Side-chain swaps in a nanobody modelled against pyruvate synthase

Target, pyruvate synthase (possibly one domain of it): MFTIRIHGRAGQGCHKAAKIIGRAAFLSGYYVQDSVVYGPERRGAPVESFVRIDNKPITERGFIINPDFILIFDDSLEYKTILQDCSESMLIINTKMPKKKFQKFVKSISVIDANDLSKEILGETLPNTMMLGALVKKFNKLSLKVIEKAIDIEIGELKTENKEALHQGYKKVR

Starting nanobody, numbered sequentially like the target rather than by an antibody scheme: QVQLVESGGGLVQVGGSLRLSCVVSGSIDRLFVLGWYRQAPGKRREMVADIYAGGITDYAGSVKGRFTISRDNAKKTSYLQMNNVKPEDTGVYYCRLDSPGVYWGQGTQVTVSS

Computed backbone of the complex, before any changes:
């Protein structure tokens, strides 16, 4: 089983990212479970989503405590709390900060600045598809082509621009 | 290590039919997407059809309703049934495998004649 937990703020496409990953994993022939954890507020509130992916039917339920991957869409989130007791997870974070800033929390760290480039490509700061590109670079159970098809299914507008953001995320993640 | 071998290309008359096959061999975990691409003389290689592991298909607009892609997972094989072929279908047809990595076959020539 592979597990992914996504942290963002309302409006950053955290839930859409989970749906895209789930769709892509389903198209790849896996069993998939995706779910969301809402806060009471919509604007700017912390939100979480997660995806379980397996070769067999998924019976696990509830919160993912120690995911294989942690995606953080916004470095203004309380990432020290988010990363507590997740030292073995792969962190992928949207940040301009250097990797060493996170070394005391997790062993495996990837960084990408998804704000400026997503704004240029999409016309607004929306990091979700660029962060998925970063994930695909680090997670070898999905391909860019399958994520592109998932974007076609799950995203209603700006499909070409979101695919460009995906590819830039794949190229630029460090 | 991973090989894709196309077969079934050749000469076909306008309005006729042809069936292409692609066999995948070697050590591969999953066949995420099996596809057919083509390259006409003087043109870039273009997508013709894709079939995903779950059976979902996607087609280039120029071949919708005329071509059908299918797969046999037990035989690791994809098929392209080409019906009502047109002169613009002439080209080299390449099998493509997406399994995080991308693999291509050597290509098989299809020539549509009047």
């Amino acid at each position: 089983m592979f597990t992914i937990r996504i942290h963002g703020r309302a409006g950053q496409g955290c839930h859409k990212a989970a749906k895209i990953i789930g769709r892509a994993a389903f198209l790849s022939g896996y069993y998939v479970q995706d779910s969301v954890v809402y806060g009471p507020e919509r604007r700017g509130a912390p939100v979480e989503s997660f995806v379980r992916i397996d070769n067999k039917p998924i019976t696990e339920r509830g919160f993912i405590i120690n995911p294989d991957f942690i995606l953080i869409f916004d470095d203004s989130l309380e990432y020290k709390t988010i990363l507590q007791d997740c030292s073995e997870s792969m962190l992928i974070i949207n940040t301009k900060m250097p990797k060493k800033k996170f070394q005391k929390f997790v062993k495996s760290i990837s960084v990408i600045d998804a704000n400026d480039l997503s704004k240029e490509i999409l016309g607004e700061t929306l990091p979700n598809t660029m962060m998925l590109g970063a994930l695909v670079k680090k997670f070898n159970k999905l391909s860019l082509k399958v994520i592109e098809k998932a974007i076609d299914i799950e995203i209603g507008e700006l499909k070409t621009e979101n695919k460009e953001a995906l590819h830039q995320g794949y190229k630029k993640v460090r | 290590q991973v090989q894709l071998v196309e077969s079934g290309g050749g000469l076909v008359q306008v309005g006729g039919s042809l069936r292409l096959s692609c066999v995948v061999s070697g050590s591969i975990d999953r066949l995420f997407v099996l596809g057919w691409y083509r390259q006409a003389p003087g043109k870039r290689r273009e997508m013709v059809a894709d079939i995903y592991a779950g059976g979902i298909t996607d087609y280039a607009g120029s071949v919708k309703g005329r071509f059908t892609i299918s797969r046999d997972n037990a035989k690791k094989t994809s098929y392209l049934q080409m019906n009502n072929v047109k002169p613009e279908d002439t080209g080299v047809y390449y099998c493509r495998l997406d399994s995080p990595g991308v693999y291509w076959g050597q290509g098989t020539q299809v020539t549509v004649s009047s």

All structures and binding effects described here are predicted by computation, and none has been measured.

Mutant 1. P100S replaces a proline in the binder's CDR3 that rests against target N140. The mutant is about as good a predicted binder as the starting design, which is retained. S100 makes no lasting contact, and binder D98 loses its hydrogen bond to target S143. Elsewhere, binder R30 gains hydrogen bonds to target Y30 and the S28 backbone, and binder G54 forms a backbone hydrogen bond with target L27. These gains may offset the losses.

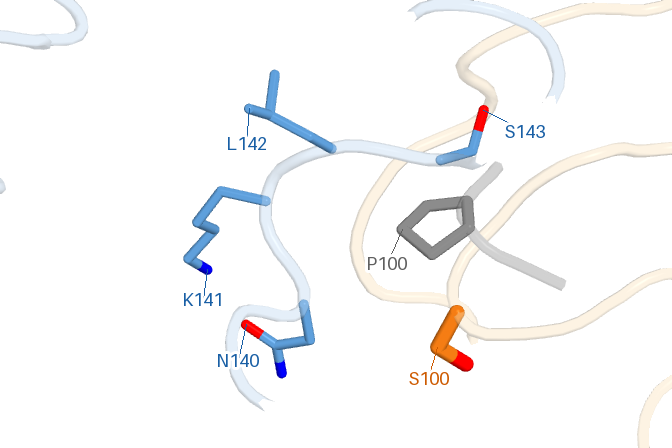
P100S near target N140, K141, L142 and S143, with the old side chain in gray, the new one in orange and target residues in blue. The close-ups each come from a single predicted structure, whose polar contacts are dashed; the discussion ignores those that don't recur across predictions.

Mutant 2. P100F puts an aromatic ring in place of the same proline beside target N140. This gives a poorer predicted binder than the starting design and is dropped. The model cannot place the mutant reliably on the target, so there are no dependable contacts to explain why phenylalanine fares worse than serine.

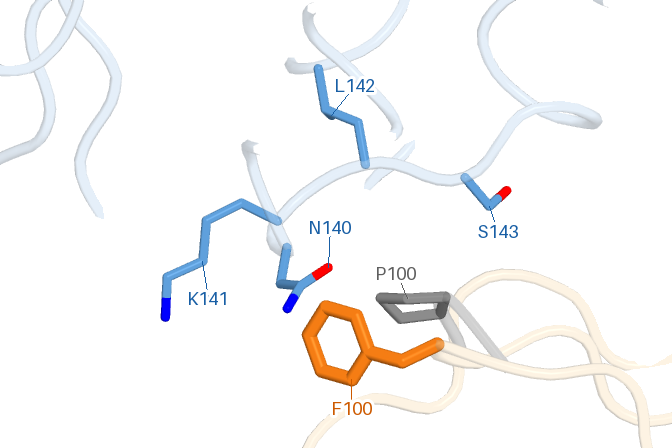
P100F with target N140, K141, L142 and S143.

Mutant 3. R30W changes a CDR1 arginine that lies against target Y30 and hydrogen-bonds to target N55 and the G29 backbone. Predicted binding is essentially unchanged, and the swap is not kept. W30 gives up those hydrogen bonds but touches target Y30 and K141, while binder F32 loses contact with Y30. Binder G54 gains the backbone bond to target L27, and binder D98 meets target K145. The arginine's polar contacts therefore seem replaceable.

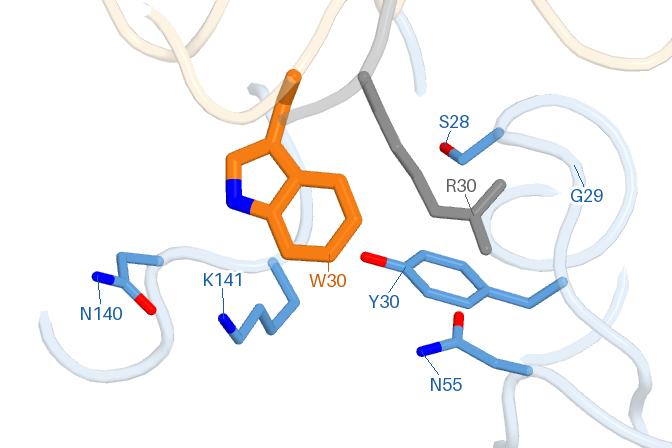
R30W with target S28, G29, Y30, N55, N140 and K141.

Mutant 4. D58E lengthens, by one methylene group, a CDR2 aspartate that forms a salt bridge with target K149. The result is a poorer predicted binder than the starting design. No trustworthy bound arrangement emerges. Since the negative charge is preserved, the likely fault is reach: the longer side chain may hold its carboxylate in a less suitable position for the lysine.

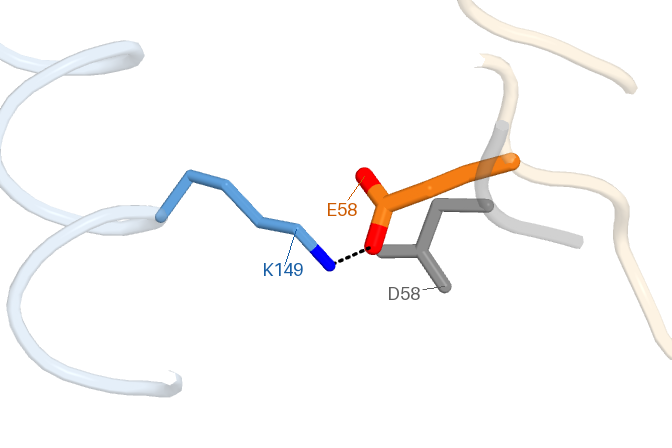
D58E beside target K149.

Mutant 5. D58W exchanges that aspartate, the partner of target K149, for a large neutral ring system. The mutant is a far poorer predicted binder and is discarded. Its placement on the target is uncertain. Tryptophan cannot form the salt bridge, which probably explains why it costs more than glutamate.

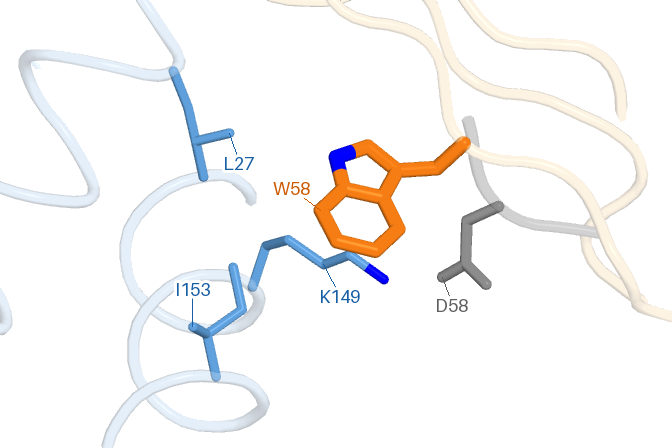
D58W with target L27, K149 and I153.

Mutant 6. Y52P replaces a CDR2 tyrosine that lies against target L27 and K149. A far poorer predicted binder results, and the tyrosine stays. The model offers no reliable complex to inspect. Proline lacks the broad ring that can cover a leucine and the hydrocarbon stem of a lysine, and its restricted backbone may also distort the loop.

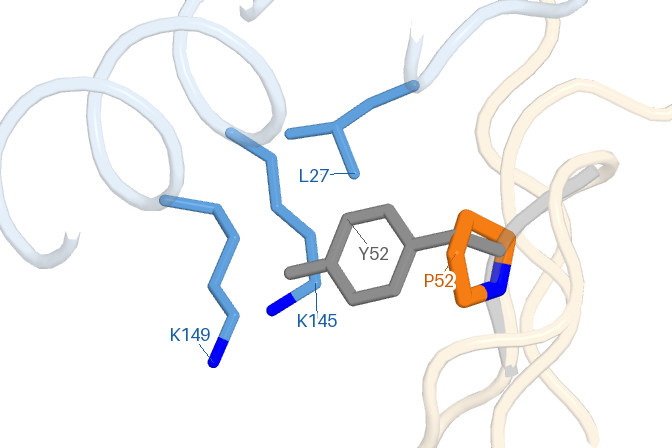
Y52P laid onto the earlier design's pose, with target L27, K145 and K149.

Mutant 7. D58L substitutes a branched, nonpolar side chain for the aspartate paired with target K149. Compared with the starting design, this is a far poorer predicted binder, and it has no well-defined position on the target. Leucine is close to aspartate in shape but uncharged. Together, the swaps at this position suggest that charge matters most and that side-chain length also counts.

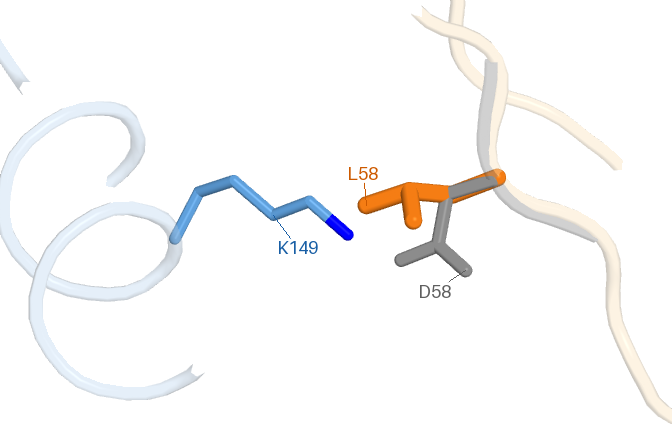
D58L laid onto the earlier design's pose, beside target K149.

Mutant 8. D29P alters a CDR1 aspartate that only grazes target K141. The mutant is a poorer predicted binder and is set aside. Its binding geometry is unresolved, and so light a contact does not by itself explain the loss. Proline may constrain CDR1 unfavorably, or the negative charge near the lysine may be useful.

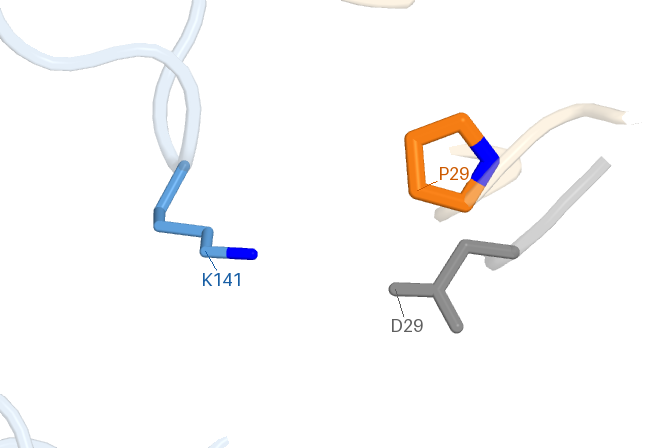
D29P beside target K141.

Mutant 9. R30K keeps a positive charge at the CDR1 position where arginine contacts target G29, Y30 and N55. It is neither a better nor a poorer predicted binder, so the starting design remains the best design so far. K30 still leans on Y30 and hydrogen-bonds to N55, but the bond to the G29 backbone is gone. Arginine, lysine and tryptophan all touch Y30, suggesting that covering this ring matters more than any particular hydrogen bond.

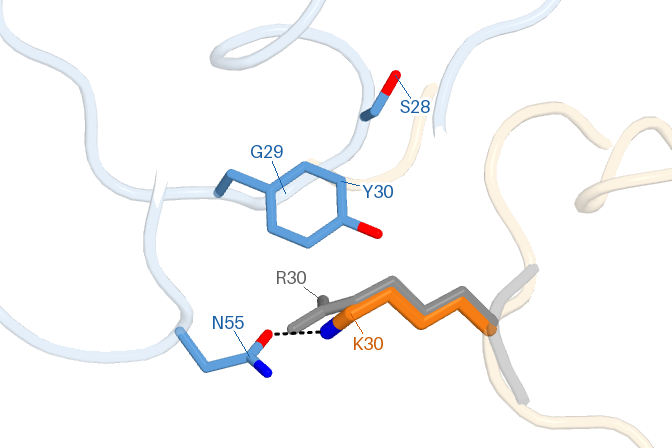
R30K with target S28, G29, Y30 and N55.

Mutant 10. V33I adds a methylene group to a CDR1 valine that sits against target K145. This small change makes a poorer predicted binder and is not adopted. The modelled complex is too uncertain to show new contacts. One possibility is that the extra bulk crowds K145, which also forms a salt bridge with binder D50.

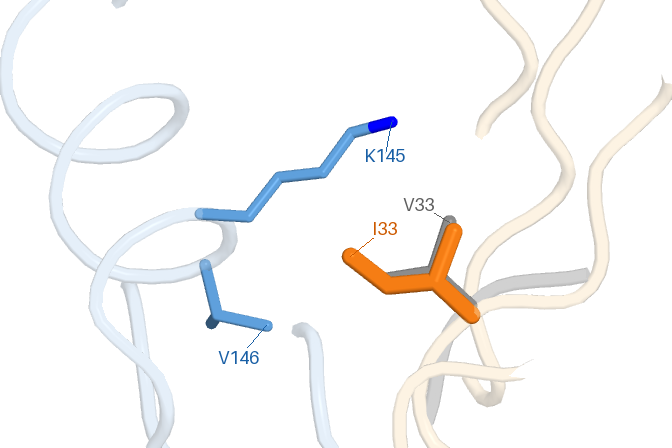
V33I with target K145 and V146.

Mutant 11. G54W introduces a large side chain at a CDR2 glycine that has only marginal contact with target L27. The mutant is a poorer predicted binder than the starting design, and the model finds no convincing way to dock it. The neighboring binder residue, A53, hydrogen-bonds to the L27 backbone, so the loop runs close to the target here and may leave too little room for an indole ring.

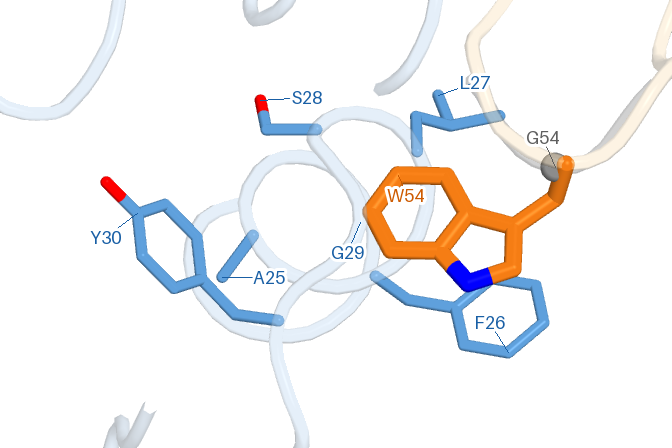
G54W laid onto the earlier design's pose, with target A25, F26, L27, S28, G29 and Y30.

Mutant 12. D98Q replaces a CDR3 aspartate that hydrogen-bonds to target S143 with a longer, neutral amide. The outcome is a far poorer predicted binder, whose contacts cannot be assigned with confidence. Mutant 1 loses the S143 bond at no net cost, so that bond may not be the whole explanation. The negative charge could also help where binder R96 and target K145, both positive, lie close together.

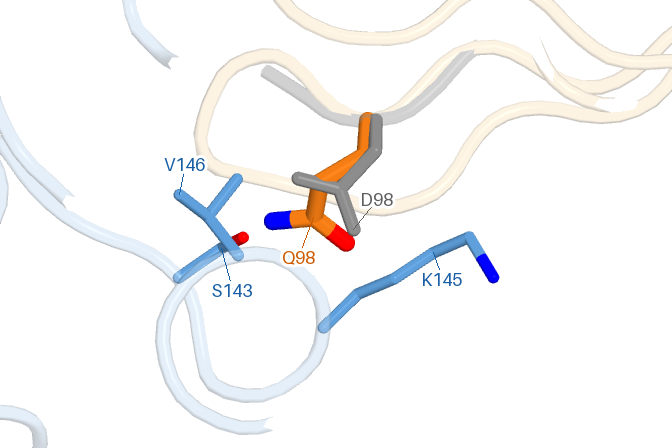
D98Q laid onto the earlier design's pose, with target S143, K145 and V146.

Mutant 13. Y52W enlarges the CDR2 ring that contacts target L27 and K149. This mutant is a far poorer predicted binder and is rejected. No dependable complex is obtained. With proline also unfavorable, the site appears to need the particular size and shape of tyrosine, or perhaps its hydroxyl group, and aromatic character alone is not enough.

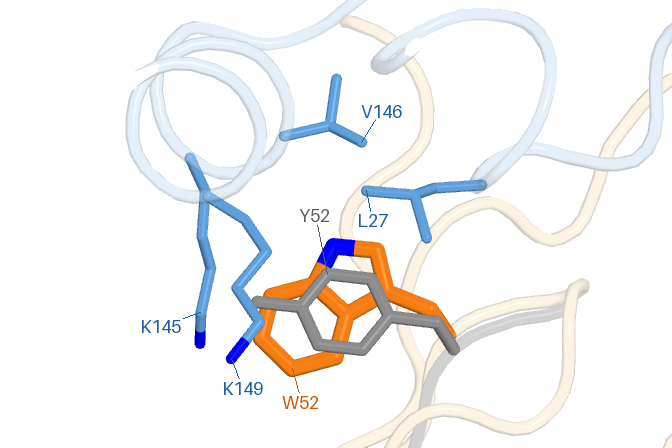
Y52W with target L27, K145, V146 and K149.

Mutant 14. G54A adds a methyl group to the CDR2 glycine that just brushes target L27. The mutant is a far better predicted binder and replaces the starting design as the best design so far. A54 nestles against target F26 and L27 and makes a backbone-to-backbone hydrogen bond with L27. That bond also appears in mutants 1 and 3 without a net gain, so the benefit more likely comes from the methyl group. It seems to fill a shallow hydrophobic space too small for tryptophan, and may also make the loop less flexible.

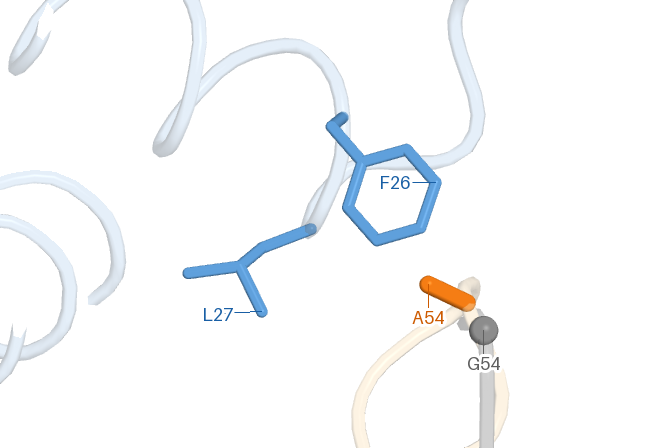
G54A with target F26 and L27.

Mutant 15. F32L, made on the G54A design, changes a CDR1 phenylalanine that there touches target S28, Y30, K141, L142, S143 and V146. It yields a better predicted binder, and F32L+G54A is carried forward. L32 retains contact with S28, L142 and S143 only. Binder R30 gains a hydrogen bond to target Y30 and loses the one to the G29 backbone. The smaller, still hydrophobic side chain may sit more comfortably between these target segments, even though it touches less of them.

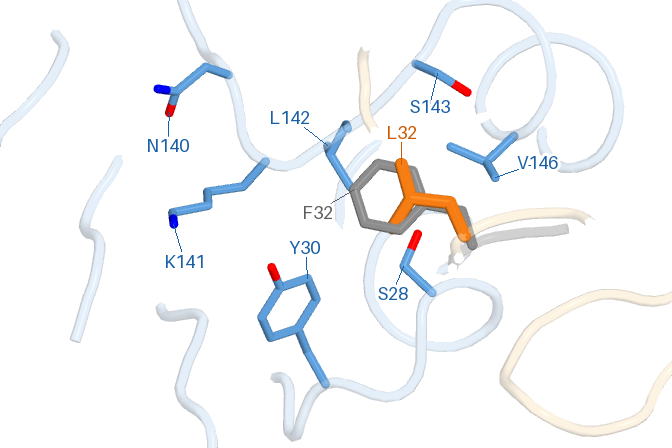
F32L with target S28, Y30, N140, K141, L142, S143 and V146.

Mutant 16. G101L, added to F32L+G54A, replaces a CDR3 glycine that has no persistent contact with the target. The mutant is a better predicted binder and becomes the best design so far. L101 does not engage the target either, and the only contact change is that binder D98 no longer rests against target K145. The contacts do not explain the gain, which might come from a steadier CDR3 conformation.

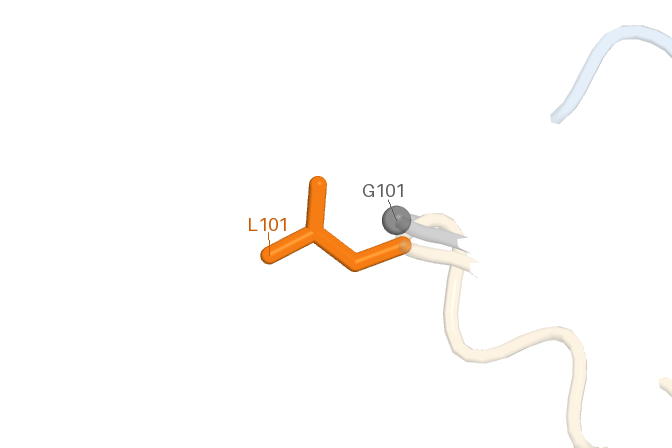
G101L, with no target residue close enough to be drawn.

Mutant 17. P100W, made on F32L+G54A+G101L, replaces the CDR3 proline, which in this design touches target N140, L142 and S143. As a predicted binder the mutant is on a par with the best design so far, and the proline is kept. W100 contacts N140 and hydrogen-bonds to the backbone of target V136. Binder L32 picks up contact with target S143, and binder D98 touches target K145 but loses its bond to S143. Binder D58 no longer lies snugly against target K149. These changes appear to cancel. The tolerance of tryptophan argues against bulk alone as the problem with P100F, although the two are tested in different backgrounds.

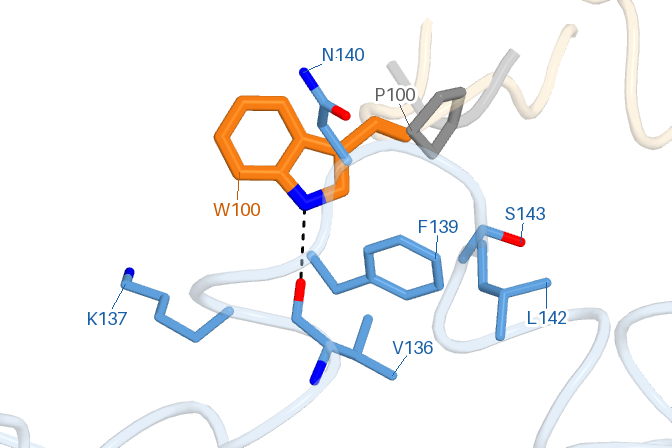
P100W with target V136, K137, F139, N140, L142 and S143.

The best design overall is F32L+G54A+G101L, a far better predicted binder than the starting nanobody, with a confidently modelled interface.

Final sequence: QVQLVESGGGLVQVGGSLRLSCVVSGSIDRLLVLGWYRQAPGKRREMVADIYAAGITDYAGSVKGRFTISRDNAKKTSYLQMNNVKPEDTGVYYCRLDSPLVYWGQGTQVTVSS

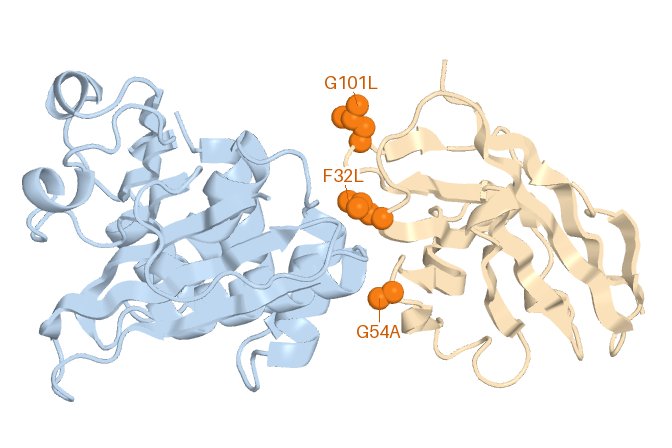
The whole final complex, with the target in pale blue, the binder in pale orange and the side chains that differ from the start as orange spheres.

Against this target, the predictions favor a close fit around the helical residues F26, L27 and S28. Binder Y52 covers target L27, V146 and K149, binder I56 adds contact with L27, and binder A53 and A54 hydrogen-bond to its backbone. Position 54 does best with the small methyl group of alanine. At position 32, leucine is preferred to phenylalanine against target S28 and L142.

The predictions also favor short acidic side chains facing the target's lysines and nearby polar groups. Binder D58 pairs with target K149, and binder D98 hydrogen-bonds to target S143. In the final model, binder D50 and framework Y37 hold target K145, and binder D29 forms a salt bridge with target K141, although D50 and Y37 are not tested by swaps.

Binder position 30 accepts arginine, lysine or tryptophan against target Y30. Position 100 accepts proline, serine or tryptophan but not phenylalanine, and leucine is favored over glycine at 101 without touching the target. The changes to avoid, according to the predictions, are neutralizing or lengthening D58, glutamine at 98, proline or tryptophan at 52, proline at 29, isoleucine at 33 and a bulky ring at 54.